# Substitutions in a nanobody against a CRISPR-associated protein

The target is a CRISPR-associated protein from Bacillota.

Target sequence: MERCFLNHTNHPSDRWGKEQMRAASSYGVVEDLPFPAVLPGWTTEQVDALAAAYAARILDREPAAVLCQGESCYVFSLVTRLKAAGIPVLAACSERRVREREDEAGNIIRESQFCFVQFRGY

Starting nanobody, numbered sequentially along the chain: QVQLQESGGGLVQAGGSLRLSCAASGRTDDIYRMGWFRQAPGKEREFVAAVVVVIGLTYNADSVKGRFTISRDNAKNTVSLQMNSLKPEDTAVYYCAADLSGSADEEEWDYWGQGTQVTVSS

A model of the two together, with the target as the first chain:
């Protein structure tokens, strides 16, 4: 069975640029596992239980690597568990680039765009 | 590709009880949370209660705490809302909803039922 690159973020892989897709595909077939909602009112114990449940599901998949970014307490708990089990866990590193475009009225619009640079290990 | 069907609505006197049920069918494997929303005439749809499927965590809106209890039957992919101590202000169309992505705000869950009317008379 071919191992996957597991995208555990709020950014679906069908929206990634070519460079990010190439980098992820070097690990394996890209699969999405959507990042869960972690509500601010939940306790530390509840967030940890959620991370433990997702860690078990991810480990059963035996991914080649996991991209994980999102709510800090959940991410810390999940990454700690996955790394302890020997799974590479990564973050996407991006840089802000400003681009200009013209709207329908002819105004120049300056917009921020985050461009992928690399995956970095936790 | 998930269908949700509510049942159990009706007319009840203040102080009474009602139990709503919601059956999920189709591709249900990836549901992160299921829950209930309600909308009274002339008001915005509001969150009522939800369960996070993988860990069984339930949570409620403050307005129904202590009166409404959400529960899930894993074997049947059903969610129930036990509504006790009903008040006239609980009158609304109640919608079952399911969320796959987990990161959407409360108003952007992925799948919605058609709704069931609950009317609480004084």

All structures and binding effects described here are predicted by computation, not measured at the bench.

## Design 1

With Leu57→Asp + Gly102→Pro + Ser103→Ala, the modelled interaction gets much weaker, and the starting nanobody remains the incumbent. In that nanobody, Leu57 of CDR2 rests on target Trp42 and Gln46, while Gly102 of CDR3 makes a backbone-to-backbone hydrogen bond with target Ala37. The variant has no reliable pose. A charge beside tryptophan could be costly, as could proline's constrained backbone, but the three effects cannot be separated.

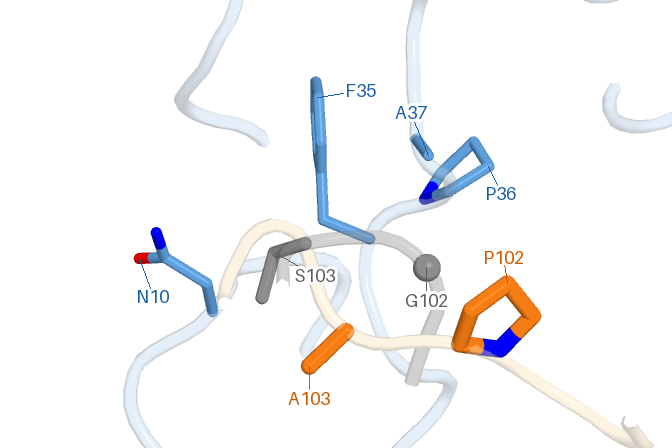
Gly102→Pro and Ser103→Ala, with old side chains in gray, new ones in orange, and target Asn10, Phe35, Pro36 and Ala37 in blue. Each close-up shows one of several predicted models, with close polar atoms joined by dashes; the text counts only contacts that most of the models share.

## Design 2

Ser101→Gly strengthens the modelled interaction and gives a new incumbent. This CDR3 serine only grazes target Pro34, Phe35 and Pro36, and glycine still brushes the first two. The neighbouring binder Gly102 now pairs its backbone with target Phe35 instead of Ala37, so the benefit may come from letting the loop settle differently.

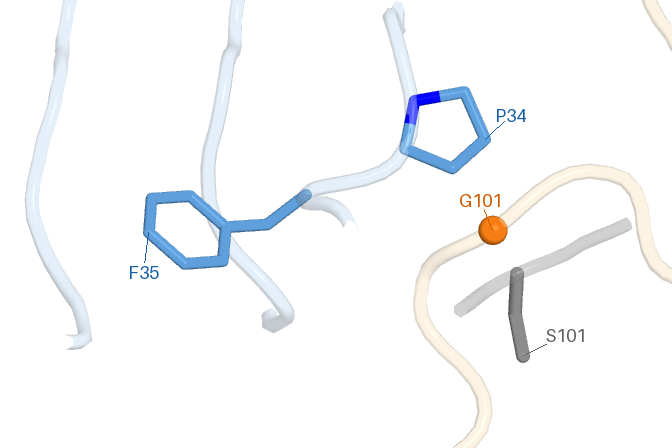
Ser101→Gly beside target Pro34 and Phe35.

## Design 3

Tyr32→Met + Arg33→Tyr + Gly101→Trp makes the modelled interaction far weaker. The incumbent's Tyr32, in CDR1, lies against target Pro36, Ala37, Leu50 and Tyr54 and hydrogen-bonds to the Ala37 backbone. Methionine instead meets target Tyr54 and Arg57, while binder Tyr33 makes only glancing contacts.

Binder Trp101 reaches target Leu33, Arg57 and Arg61 and forms a backbone hydrogen bond to target Tyr54, but the pose shifts. Despite new backbone bonds to target Arg57, the binder loses its Asp30 salt bridge to that residue, its Val52 contact with target Trp42, and its Gly102 bond to target Phe35. The new contacts apparently cannot replace the old.

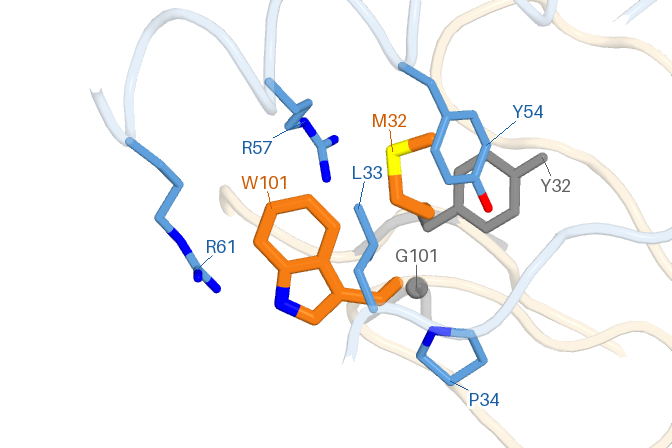
Tyr32→Met and Gly101→Trp, with the old binder laid onto the new pose, near target Leu33, Pro34, Tyr54, Arg57 and Arg61.

## Design 4

Gly102→Ile weakens the modelled interaction sharply. The incumbent's glycine bonds to the backbone of target Phe35, whereas the isoleucine variant cannot be placed with confidence. A branched side chain plausibly obstructs the close approach that the two backbones need.

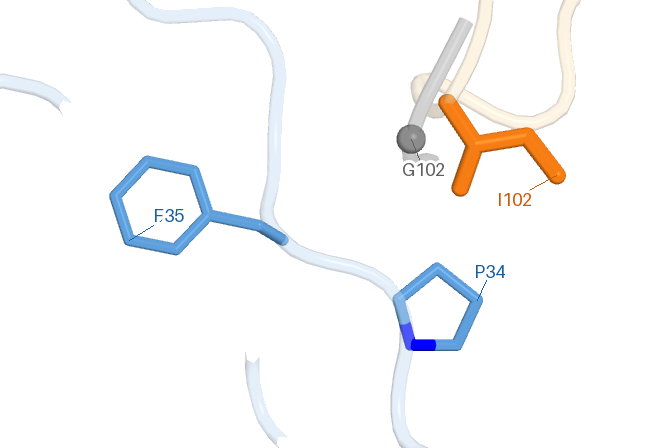
Gly102→Ile with target Pro34 and Phe35.

## Design 5

After Ile55→Thr, the modelled interaction is essentially unchanged, so the incumbent keeps isoleucine. That CDR2 side chain touches Ala49 and Leu50 on a target helix, and the smaller, more polar threonine retains only Leu50. The Ala49 contact therefore looks dispensable.

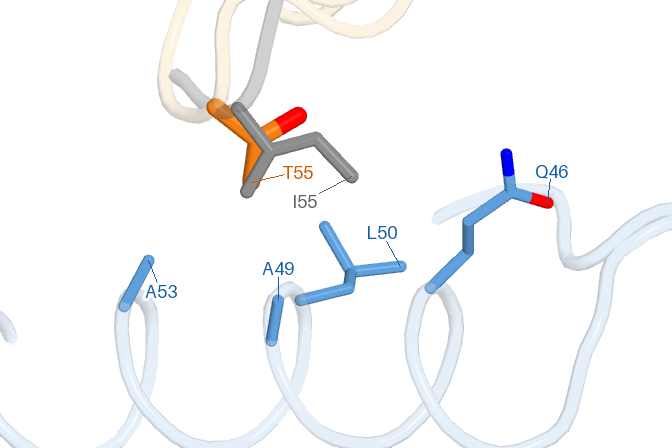
Ile55→Thr near target Gln46, Ala49, Leu50 and Ala53.

## Design 6

The modelled interaction becomes much weaker with Tyr32→Ile. Tyrosine spans target Pro36, Ala37, Leu50 and Tyr54 and bonds to the Ala37 backbone. Isoleucine is hydrophobic too, but branches close to the main chain and has no polar tip. Either difference could matter, and there is no trustworthy pose to tell them apart.

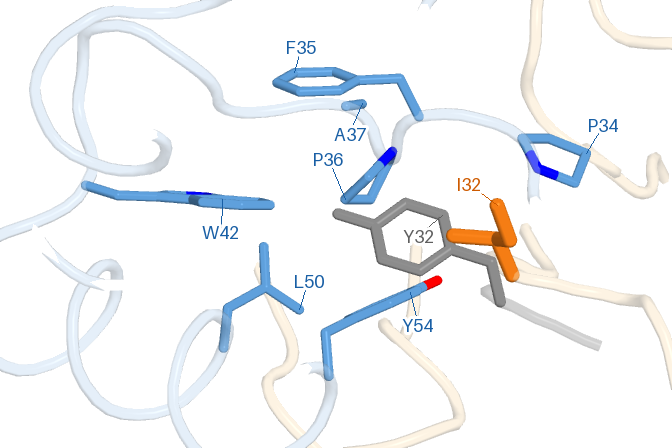
Tyr32→Ile among target Pro34, Phe35, Pro36, Ala37, Trp42, Leu50 and Tyr54.

## Design 7

Val54→Ile + Leu100→Arg + Glu106→Leu gives a stronger modelled interaction, and all three substitutions pass into the incumbent. In CDR2, Ile54 keeps valine's contact with target Ala53 and extends to target Tyr54. In CDR3, Glu106 has no steady partner, but its replacement lies against target Ala37 and Leu39. Binder residue 100 merely skims target Pro34 either way, and binder Ile55 lets go of target Ala49. The added hydrophobic packing is the likely benefit, though no single substitution can take the credit.

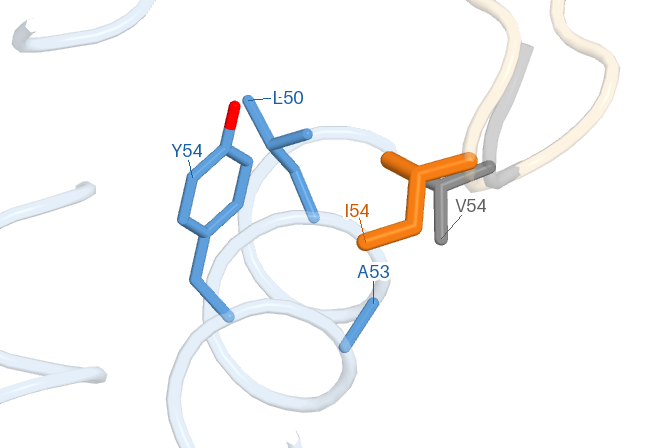
Val54→Ile against target Leu50, Ala53 and Tyr54.

## Design 8

Tyr32→Asn leaves the modelled interaction about level, and tyrosine stays. Asparagine holds on to target Pro36 but gives up the packing against target Ala37 and Tyr54, along with the hydrogen bond. In possible compensation, binder Arg33 settles on target Ala37 and binder Ser103 gains a backbone hydrogen bond to target Asn10. In this background at least, the aromatic ring is replaceable.

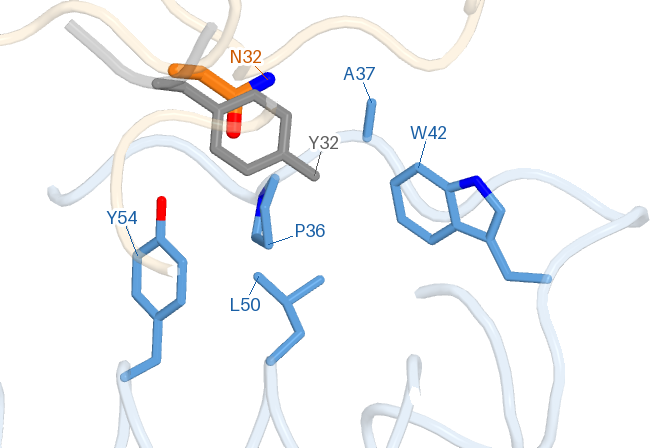
Tyr32→Asn with target Pro36, Ala37, Trp42, Leu50 and Tyr54.

## Design 9

With Gly101→Asp, the modelled interaction gets weaker. Locally the exchange looks attractive: glycine hardly touches target Pro34 and Phe35, while aspartate contacts and hydrogen-bonds to target Tyr54 and forms a salt bridge with target Arg57. However, binder Leu106 loses target Ala37. Disturbing the loop, or stripping water from the carboxylate, may cost more than the polar contacts return.

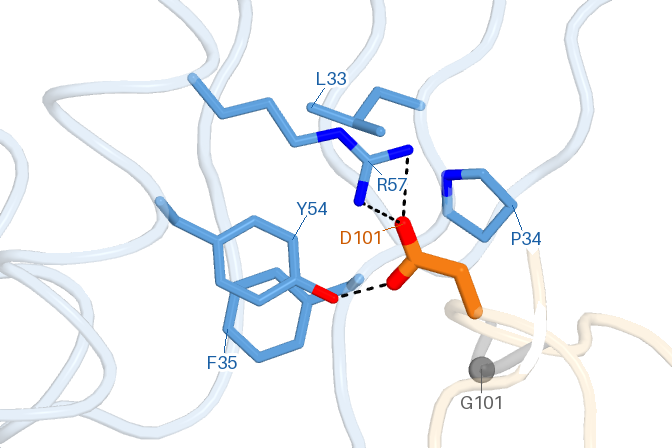
Gly101→Asp near target Leu33, Pro34, Phe35, Tyr54 and Arg57.

## Design 10

A far weaker modelled interaction follows Ile54→Tyr + Tyr59→Asp + Gly102→Asn. Three of the incumbent's contacts are altered at once: Ile54 on target Ala53 and Tyr54, Tyr59 of CDR2 on target Leu39 and Trp42, and the Gly102 bond to target Phe35. Aspartate seems a poor match for a leucine and tryptophan surface, but no dependable pose emerges, and any of the three could be responsible.

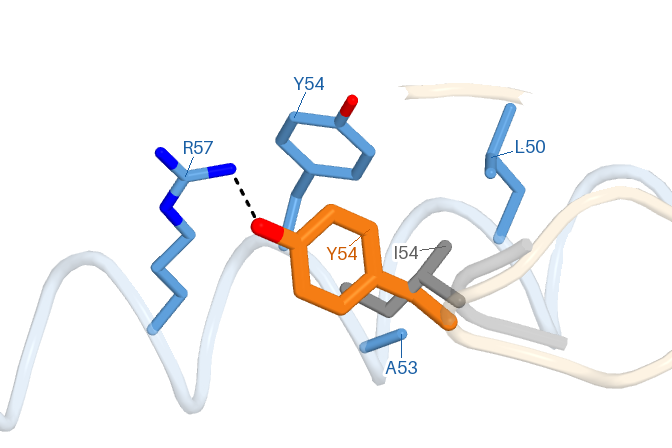
Binder Ile54→Tyr beside target Leu50, Ala53, Tyr54 and Arg57.

## Design 11

Arg100→Met + Gly102→Thr + Leu106→Trp weakens the modelled interaction. Tryptophan adds target Val38 and Pro40 to leucine's contacts with Ala37 and Leu39, and binder Ala104 picks up target Asn10. On the other hand, binder Met100 has no stable partner, and Thr102 trades the bond to target Phe35 for a faint touch on Pro34. That loss may outweigh the broader packing, though the effect of tryptophan alone is unknown.

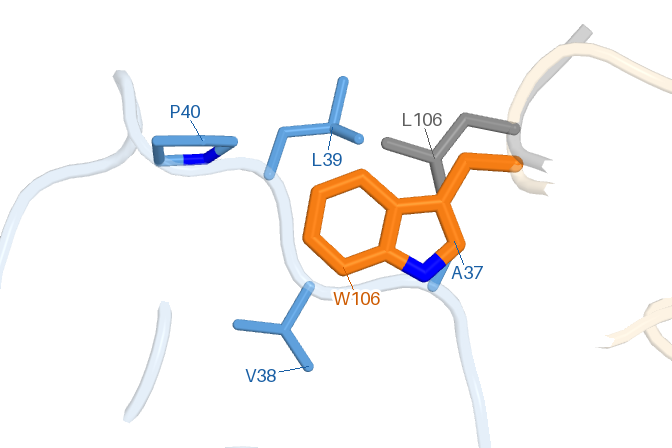
Leu106→Trp over target Ala37, Val38, Leu39 and Pro40.

## Design 12

Ile55→Trp leaves the modelled interaction much weaker. Isoleucine sits on target Leu50, whereas tryptophan lies against target Gln46 and Ala49, and the adjacent binder Ile54 now reaches target Arg57. Since threonine keeps Leu50 and is tolerated, this site probably needs a side chain compact enough to stay on that leucine.

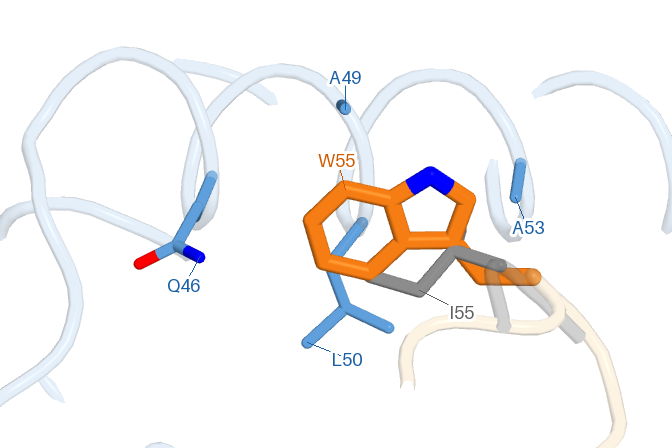
Ile55→Trp alongside target Gln46, Ala49, Leu50 and Ala53.

## Design 13

The modelled interaction gets weaker with Ile54→Leu. Both isomers contact target Ala53 and Tyr54, so the contacts do not explain the difference. Branching at the beta carbon, which valine and isoleucine share, may fit better against the helix.

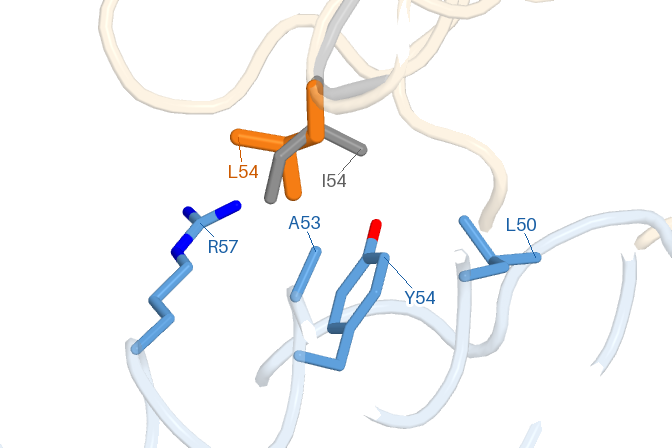
Binder Ile54→Leu facing target Leu50, Ala53, Tyr54 and Arg57.

## Design 14

Leu57→Phe produces a weaker modelled interaction. The ring meets the same target residues as leucine, Trp42 and Gln46, which leaves the cause unclear. Its extra bulk finds no new partner and may be harder to accommodate.

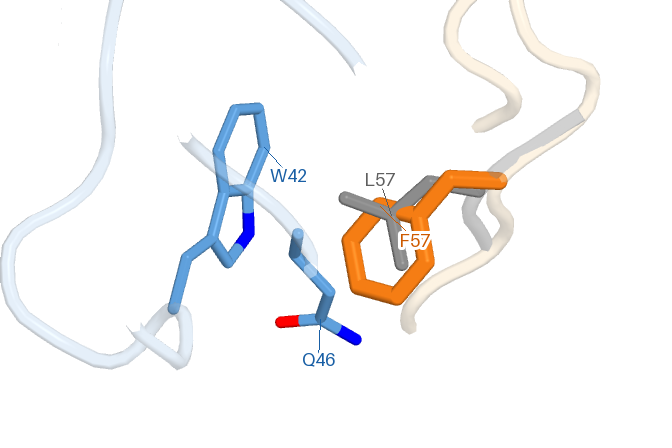
Leu57→Phe next to target Trp42 and Gln46.

## Design 15

On making Gly102→Val, the modelled interaction weakens. Valine gains packing against target Pro34, but glycine's backbone bond to target Phe35 disappears. A small hydrophobic contact seems a poor exchange for that pairing.

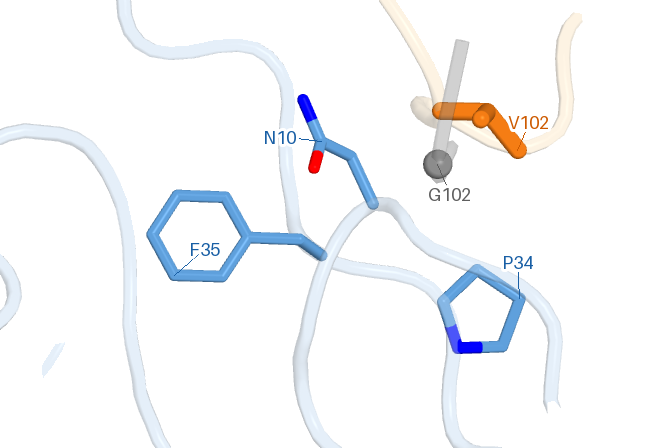
Gly102→Val near target Asn10, Pro34 and Phe35.

## Design 16

Gly102→Ala also makes the modelled interaction weaker. Alanine only brushes target Asn10, Pro34 and Phe35, the backbone bond is gone, and binder Leu106 slips off target Ala37. If even a methyl group does this, the position probably depends on glycine's minimal size or backbone freedom.

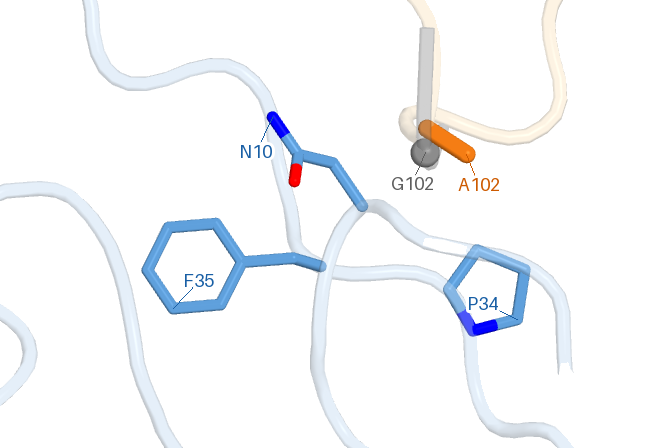
Gly102→Ala with target Asn10, Pro34 and Phe35.

## Design 17

Val52→Phe + Tyr59→Phe + Ser103→Pro greatly weakens the modelled interaction. In the incumbent, Val52 and Tyr59 both lean on target Trp42, Tyr59 also covers target Leu39, and Ser103 lightly touches target Asn10. The variant has no convincing pose. Crowding at the tryptophan, loss of the tyrosine hydroxyl and a stiffened CDR3 are all possible causes.

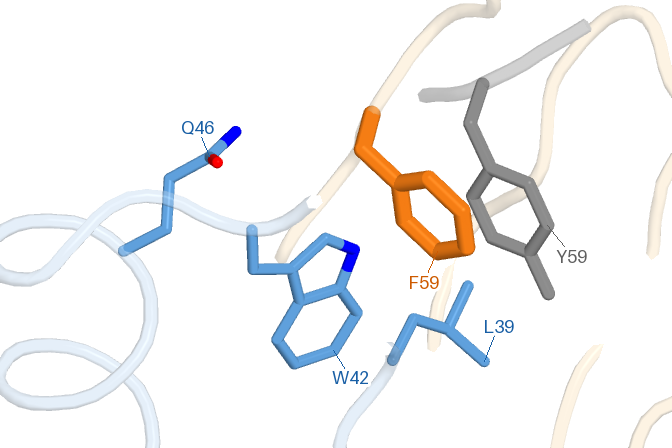
Tyr59→Phe beside target Leu39, Trp42 and Gln46.

## Design 18

With Asp110→Ser, the modelled interaction gets stronger, and the substitution joins the incumbent. Neither side chain at this CDR3 position makes steady contact with the target, but binder Ser103 gains a backbone hydrogen bond to target Asn10. The effect appears indirect, perhaps through the loop's conformation or the removal of a negative charge.

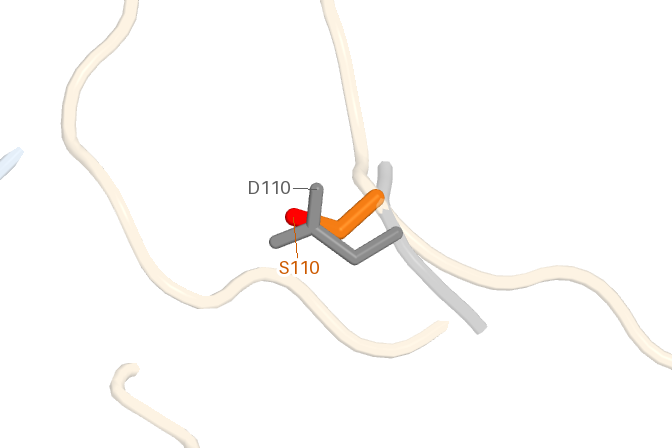
Asp110→Ser, with no target residue close enough to be drawn.

## What this target wants from a binder

Design 18 is the best overall, carrying Val54→Ile + Leu100→Arg + Ser101→Gly + Glu106→Leu + Asp110→Ser. Its modelled interaction is far stronger than that of the starting nanobody, and its interface is predicted with confidence.

Final sequence: QVQLQESGGGLVQAGGSLRLSCAASGRTDDIYRMGWFRQAPGKEREFVAAVVVIIGLTYNADSVKGRFTISRDNAKNTVSLQMNSLKPEDTAVYYCAADRGGSADLEEWSYWGQGTQVTVSS

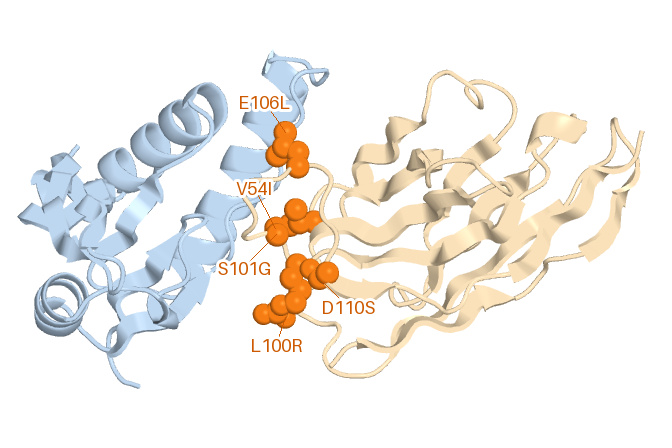
The whole final complex, with the target in pale blue, the binder in pale orange, and side chains that differ from the start as orange spheres.

Around the target's helix and Trp42, the predictions favor hydrophobic side chains, mostly of moderate size. Binder Val52, Leu57 and Tyr59 gather on target Trp42, binder Ile54 covers target Ala53 and Tyr54, and binder Ile55 rests on target Leu50, where threonine also serves.

Along the target's loop, they favor glycine at binder positions 101 and 102, with the latter bonded to the backbone of target Phe35. Binder Tyr32 covers target Pro36, Ala37 and Tyr54, although asparagine can stand in. A hydrophobic residue at binder position 106, facing target Ala37 and Leu39, accompanies one predicted gain. Serine at binder position 110 brings another, along with a backbone bond from Ser103 to target Asn10.

On the binder, the predictions argue against any side chain at 102, aspartate at 101, isoleucine at 32, leucine at 54, and bulky aromatics at 55 or 57. They favor added contacts that leave the backbone pairing and the central hydrophobic packing intact.